Substitutions in a nanobody against a SAM-dependent methyltransferase

The target was a SAM-dependent methyltransferase from Micromonosporaceae, possibly just one domain of it: MSADYWNGPGATKTFTHPLRLEWLPAGARVFDYGCGYGRTMAALADAGFSDVAGADISAALLERGRALRPDLTFTLIREPPYVPVETGSVDVVLLFAVLTCVPGREDQRALVAEAGRVLRPGGLLYVSDLLRHGDPARYDADGVFTTSDGAVCRHHDRPYLLGLLQDFDPVREEELTVTTMNGNEARGVQLLVRKR

The starting nanobody, numbered sequentially along its chain, was: QVQLQESGGGLVQPGGSLRLSCAASGRINSFSVMGWFRQAPGKGREFVASISGGGSIIDYTDSVKGRFTISRDNAKNTMYLQMNNLKPEDTATYYCARANIALRITSVEEVAHWGQGTQVTVSS

A model of the two together, with the target as the first chain:
């Protein structure tokens, strides 16, 4: 999924992934990779997390986020997957609805590696993403599909996501059932994993 | 709106020491890089020292290496510059500087927020 999509038709999407605050250490330094306009960052700040920053590839989403919450810290991802964050400096990295926007397997591996780089030893990676659901014919062999508004996305299965995260130790998992804007059910997963 | 306030400047003899502090009015995000710049009369602002949000990446301009030490205390929302073995050429107004998410700041173009400045004068 390209920055052009998120600067155009994708800038107004409002699909909500839940945030399990009780899964996070109190006072954690949190980096929201793919933060959009900062809804999850705002929820963290409102819950008392004072050390939160986020990055996204979409300048339009970041501009919207800065207008809505001038107290939050946003930065542009200029050369994905890399972010200007110190190695080993972060307690928690969020990847909320990010892997679905990065359909290439090698790009997903590079993104997970960058998340791992910024995490301290023993830090947590919190992934939230949709799984394959509904009519199997909508997907190619890799779970790639095009939305009605032109976005190229990927939905995954659980074994694939666990394989992608194989260098981390699992901590928690929760299945999601989400009602889409069209009233259909979507299935997803939240995975909390620990950097060794 | 982050406001930065320097303190600790003053008049000192050559070879003396001063400790500058930079306090922020709002919480300094641990992802923000901070630094010190200085401006002597008739010159532009020049880089002195930079410290990353987590404190692991530190840079100094060559003329202060070994004499100045930058540090930060994120819990106290404060950055420091310990200046030892001061020389007359260190005479300047010293400015606290902050950039948003970055690893270092070494030029004035990278600075997002400036402090008001504190005067350091080194003379016999």
């Amino acid at each position: 999924m390209s920055a052009d999509y998120w600067n155009g038709p994708g800038a107004t999407k409002t699909f909500t992934h839940p945030l399990r605050l009780e899964w996070l250490p109190a006072g954690a330094r949190v980096f929201d990779y793919g933060c959009g306009y900062g809804r999850t960052m705002a929820a963290l700040a409102d819950a008392g997390f004072s050390d939160v920053a986020g990055a996204d590839i979409s300048a339009a989403l970041l501009e919207r986020g800065r207008a809505l919450r001038p107290d939050l810290t946003f930065t542009l991802i200029r050369e994905p997957p890399y972010v200007p964050v110190e190695t080993g400096s972060v307690d928690v990295v969020l990847l909320f609805a990010v892997l679905t926007c990065v359909p290439g397997r090698e790009d997903q591996r590079a993104l997970v590696a960058e998340a791992g780089r910024v995490l301290r030893p023993g830090g947590l990676l919190y992934v939230s993403d949709l799984l394959r659901h509904g009519d199997p014919a909508r997907y190619d062999a890799d779970g790639v599909f095009t939305t009605s508004d032109g976005a190229v996305c990927r939905h995954h299965d659980r074994p694939y996501l666990l394989g992608l995260l194989q260098d981390f130790d699992p901590v928690r998992e929760e299945e999601l059932t989400v009602t889409t804007m069209n009233g259909n059910e979507a299935r997803g997963v939240q995975l909390l994993v620990r950097k060794r | 709106q982050v406001q930065l306030q320097e303190s600790g400047g003053g008049l000192v003899q050559p070879g003396g020491s001063l400790r500058l502090s930079c306090a922020a009015s709002g919480r300094i995000n641990s992802f923000s890089v901070m630094g010190w710049f200085r401006q002597a009369p008739g010159k532009g602002r020049e880089f002195v020292a930079s410290i990353s949000g987590g404190g692991s990446i530190i840079d100094y301009t060559d003329s202060v290496k070994g004499r100045f030490t930058i540090s930060r205390d994120n819990a106290k929302n404060t950055m420091y510059l310990q200046m030892n073995n001061l020389k007359p050429e260190d005479t300047a107004t010293y400015y606290c500087a902050r950039a948003n998410i970055a690893l270092r700041i070494t030029s004035v173009e990278e600075v997002a927020h400036w402090g008001q400045g504190t005067q350091v004068t080194v003379s016999s």

Every structure and every judgment of binding here was computed, and none was measured.

1. For F31H with L103Y, the predicted effect on binding was strongly unfavorable. The binder's Phe31, in CDR1, had rested in a largely hydrophobic patch including the target's Val30, Phe31, Val52 and Ala53. Leu103, in CDR3, had lain against the target's Pro84, Val85 and Glu86. The variant had no reliable pose, perhaps because both replacements were more polar. The starting design remained the baseline.

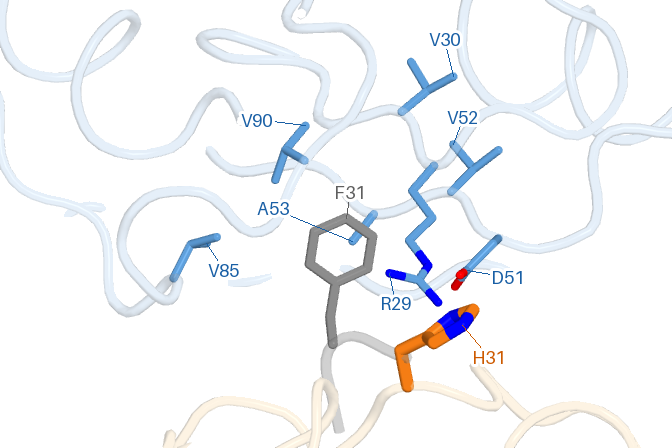
F31H is overlaid on the earlier pose near target Val30, Val52 and Ala53, with the old side chain gray, the new one orange and target residues blue. In every panel, a dashed line is a polar contact in that particular model; the discussion ignores those that don't recur across predictions.

2. The thing to know about I101E with L103E is that it greatly weakened the predicted interaction. Ile101, in CDR3, had covered the target's Ala53, Thr73, Thr75 and Pro84. No convincing complex emerged, plausibly because burying carboxylates is costly, especially near the target's acidic Glu86.

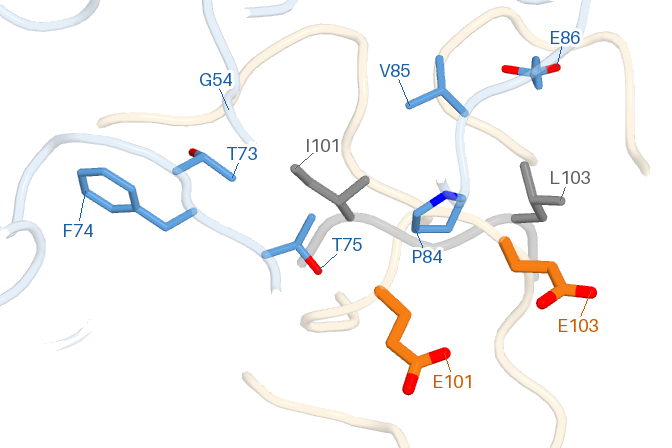
I101E and L103E are overlaid on the earlier pose near target Thr73, Thr75, Pro84 and Glu86.

3. My reading of S56K with L103P was that it weakened predicted binding. Ser56, in CDR2, had hydrogen-bonded to the target's Glu86 through both backbone and side chain. Lysine removed that hydroxyl, while proline could have distorted CDR3. The pose became uncertain, and I could not separate the two effects.

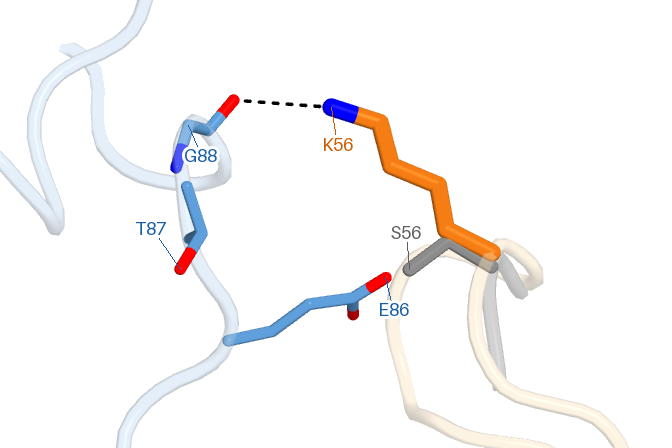
S56K is shown beside target Glu86, Thr87 and Gly88.

4. Predicted binding strength for the G54N, I101W and A102L variant seemed far lower than for the baseline. The backbone of Gly54, in CDR2, had bonded to the target's Glu86, and Ala102, in CDR3, had only grazed its Pro84. All three substitutions added bulk, so crowding might explain why no dependable pose was found.

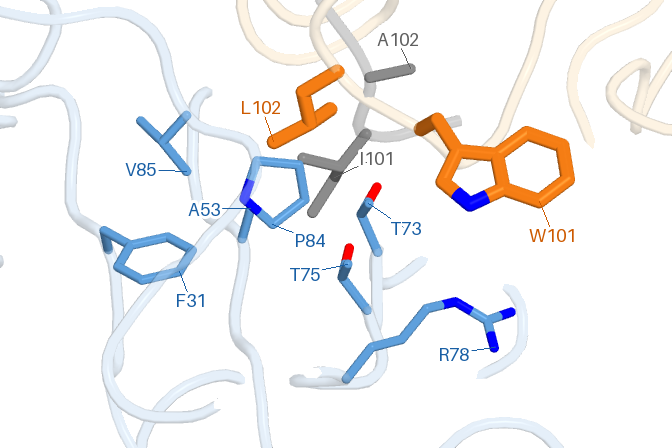
I101W and A102L are shown near target Ala53, Thr75 and Pro84.

5. For R27Q with S30G, both in CDR1, the predicted effect was unfavorable. Arg27 had hydrogen-bonded to the target's Ser50, and Ser30 had held its Asp51 through backbone and side chain. Glycine has no hydroxyl to offer a carboxylate, which may have contributed to the unresolved pose.

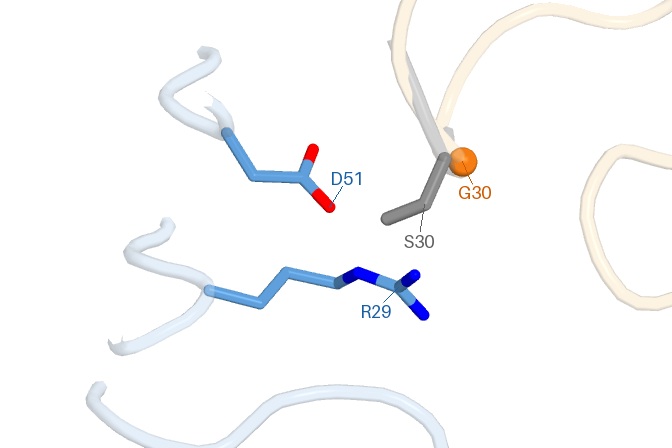
S30G is shown beside target Arg29 and Asp51.

6. What mattered about G54N with I101L was that it weakened the predicted interaction. No trustworthy pose remained. Leucine is as hydrophobic as isoleucine but branches farther out, so it may have fitted poorly against the target strand carrying Thr73 and Thr75. Asparagine could also have disturbed CDR2.

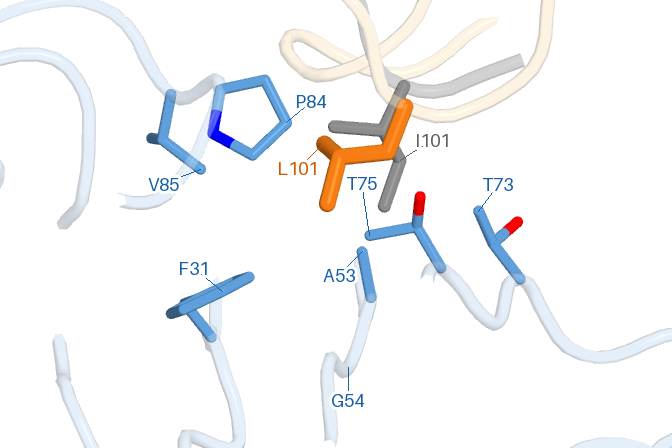
I101L is shown near target Ala53, Thr73 and Thr75.

7. My guess from the modelling was that N29Y, F31M and A102L together weakened binding severely. The binder's Asn29, in CDR1, had hydrogen-bonded to the backbone of the target's Val52. The variant exchanged that small amide for a bulky ring, and the flat ring of the binder's Phe31 for a flexible chain. It could not be placed with confidence, leaving the cause open.

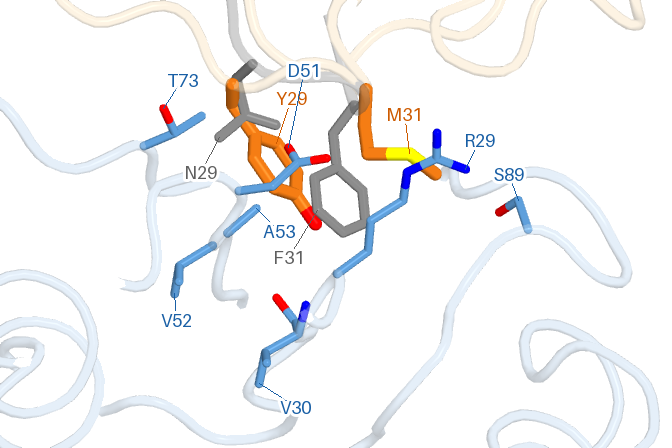
F31M and N29Y are overlaid on the earlier pose near target Asp51, Val52 and Ala53.

8. Binding for the S30D and L103I variant was predicted to be much weaker than for the baseline. Aspartate put a negative charge where serine had bonded to the target's Asp51, making repulsion a likely problem. Isoleucine also reshaped the side chain facing the target's Pro84 and Val85. No reliable pose was available to test either explanation.

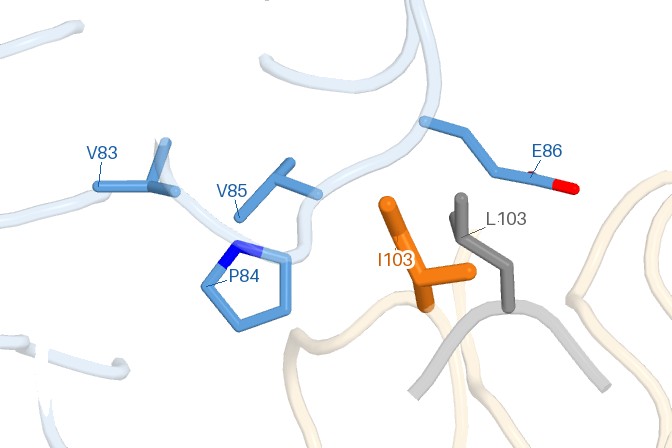
L103I is shown beside target Pro84, Val85 and Glu86.

9. For I28T with S30T, the predicted effect was favorable, and this pair became the baseline. In CDR1, Ile28 had made no lasting contact, and Thr28 only brushed the target's Ser50. Thr30 kept the bonds to the target's Asp51, packed against it and added hydrogen bonds to its Arg29. Threonine's methyl group may have steadied the hydroxyl. Elsewhere, the binder's Arg27 gained a salt bridge to the target's Asp71, while Asn29 lost its bond to the target's Val52.

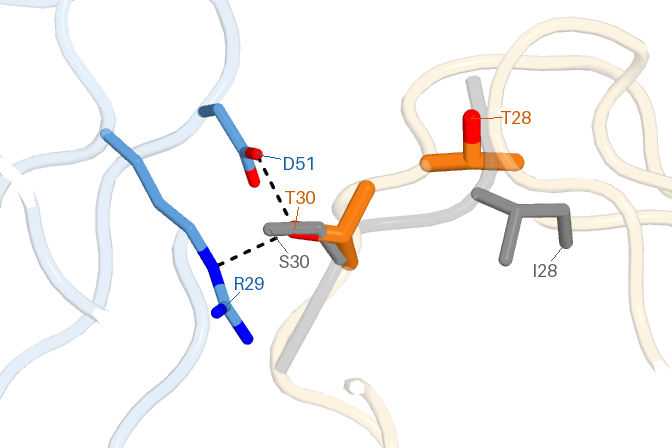
S30T and I28T are shown near target Arg29 and Asp51.

10. The thing to know about R27H with G54N is that it left the predicted interaction about the same. His27 still touched the target's Asp71, without the salt bridge. Asn54 kept the backbone bond to the target's Glu86 and added packing, but the binder's Gly55 and Ser56 lost their bonds to that glutamate. Gains and losses may have cancelled, and the baseline stood.

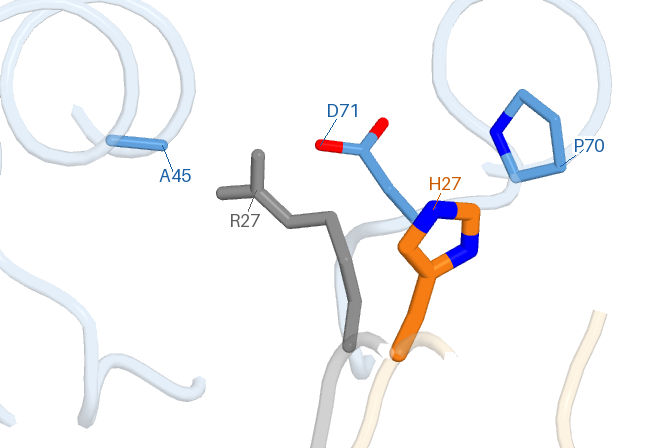
R27H is shown near target Pro70 and Asp71.

11. I read R27I with A102M as strengthening predicted binding, and both were carried forward. Ile27 gave up the salt bridge to the target's Asp71 and made no consistent contact, while Met102, like alanine, only skimmed the target's Pro84. These contacts did not explain the gain, though they suggested that the salt bridge was dispensable.

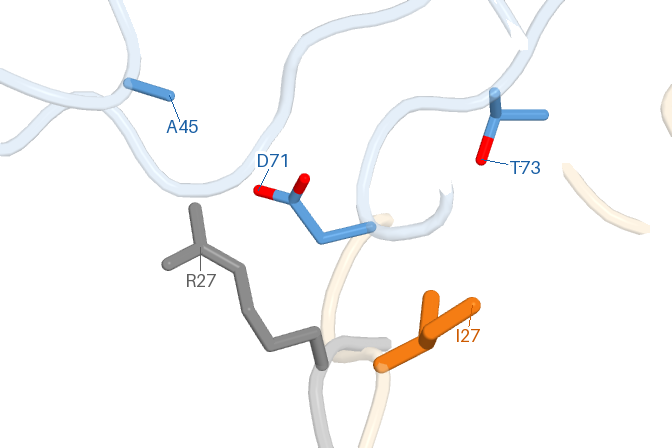
R27I is shown near target Asp71 and Thr73.

12. Predicted binding for the T28Q and S52Q variant seemed far weaker than for the baseline. Thr28 had made only slight contact with the target's Ser50, but Ser52, in CDR2, had hydrogen-bonded to and packed against its Glu86. Glutamine may have been too long for that close approach, though the lack of a credible pose left this unsettled.

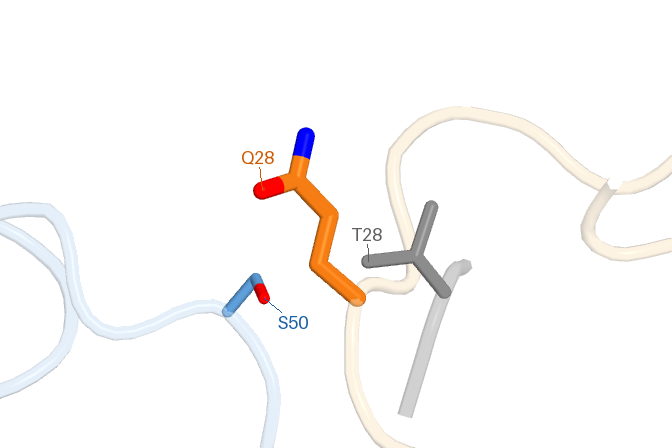
T28Q is shown beside target Ser50.

13. For F31Y with L103Y, the predicted effect was unfavorable. Tyr31 gained a hydrogen bond to the backbone of the target's Val30, but lost phenylalanine's contacts with its Val85 and Val90. Tyr103 kept the target's Pro84 and lost Val85. The backbones of the binder's Gly55 and Ile101 also lost hydrogen bonds. The new polar contact apparently did not repay these losses.

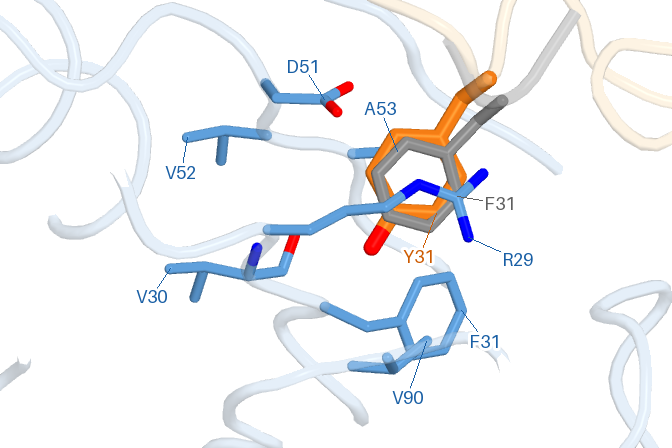
F31Y is shown among target Val30, Phe31, Val52 and Val90.

14. The point about T30V with I101L was that it sharply weakened the predicted interaction, leaving no well-defined pose. Valine has nearly threonine's shape but lacks the hydroxyl that had bonded to the target's Arg29 and Asp51. Leucine replaced an isoleucine that had packed on the target's Thr75 and bonded to it through the backbone. As I101L had also featured in trial 6, either substitution was suspect.

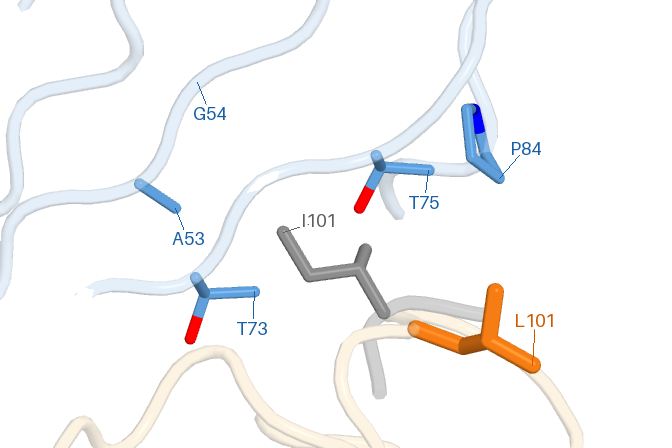
I101L is shown near target Thr73, Thr75 and Pro84.

15. My reading of S32G, S56K and I101S together was that they greatly strengthened predicted binding, and they entered the baseline. Gly32, in CDR1, grazed the target's Thr73 as serine had. Lys56 lost serine's bonds to the target's Glu86, and Ser101 kept only a light touch on its Thr75. Elsewhere, Ile27 gained packing on the target's Asp71, Ile57 on its Glu86, and Thr28 bonded to its Ser50 backbone. Smaller residues at 32 and 101 may have let the loops settle better, but no substitution could be credited alone.

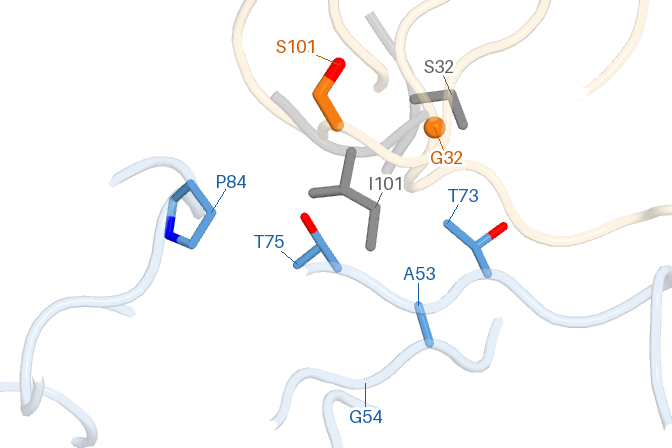
I101S and S32G are shown near target Ala53, Thr73 and Thr75.

16. Predicted binding for the T30S and L103A variant seemed much weaker than for the baseline, which stayed. Ser30 still hydrogen-bonded to the target's Arg29 and Asp51, but lost the packing on Asp51 and the backbone bond to Arg29. Ala103 gave up leucine's packing on the target's Pro84 through Glu86, and Arg98 lost its bond to the target's Thr73. New bonds from Gly55 and Lys56 to the target's Glu86 apparently could not compensate.

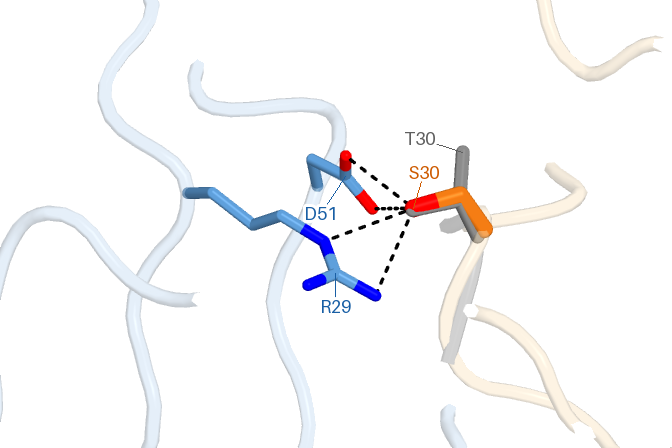
T30S is shown beside target Arg29 and Asp51.

17. For I27Y with G53D, the predicted effect was strongly unfavorable. Tyr27 largely lost isoleucine's contact with the target's Asp71. In CDR2, Gly53 had only brushed the target's Arg29, whereas Asp53 formed a salt bridge with it but sat close to the negatively charged Glu86. Repulsion may have outweighed attraction, and the binder's Thr30, Asn100 and Met102 each lost a contact too.

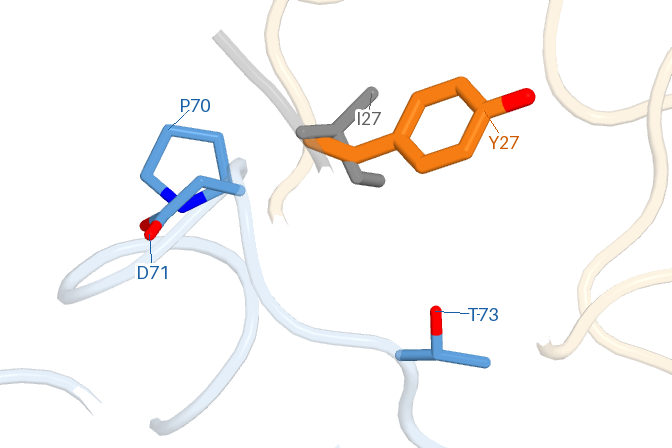
I27Y is shown near target Pro70, Asp71 and Thr73.

The best design came from trial 15 and carried R27I, I28T, S30T, S32G, S56K, I101S and A102M. It had a confidently modelled interface and was predicted to bind far better than the starting nanobody: QVQLQESGGGLVQPGGSLRLSCAASGITNTFGVMGWFRQAPGKGREFVASISGGGKIIDYTDSVKGRFTISRDNAKNTMYLQMNNLKPEDTATYYCARANSMLRITSVEEVAHWGQGTQVTVSS

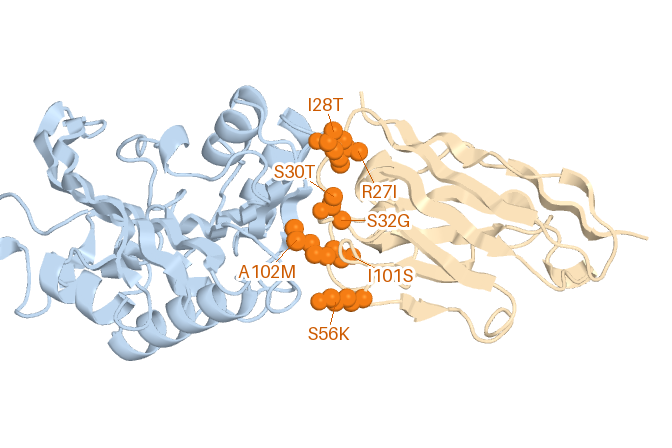
The final complex is shown with the target pale blue, the binder pale orange and side chains that differ from the start as orange spheres.

What did this target want from a binder? With every substitution tested in company, the lessons were inferences. The predictions favored phenylalanine at binder position 31, against the target's hydrophobic patch around Val30, Phe31 and Val52, and leucine at 103, against its Pro84 and Val85. Every variant that replaced either fared worse.

They also favored short polar side chains facing the target's charges: threonine at 30 for Arg29 and Asp51, and serine at 52, supported by the backbone at 54, for Glu86. Around these, the binder's Thr28 bonded to the target's Ser50, Asn29 and Arg98 bonded to its Thr73, and Met102 packed on its Phe31 and Thr75. The best design also paired small residues at 32 and 101.

The predictions argued against acidic side chains near the target's Asp51 or Glu86, extra bulk at 52 or 101, and giving up close packing for one more hydrogen bond or salt bridge.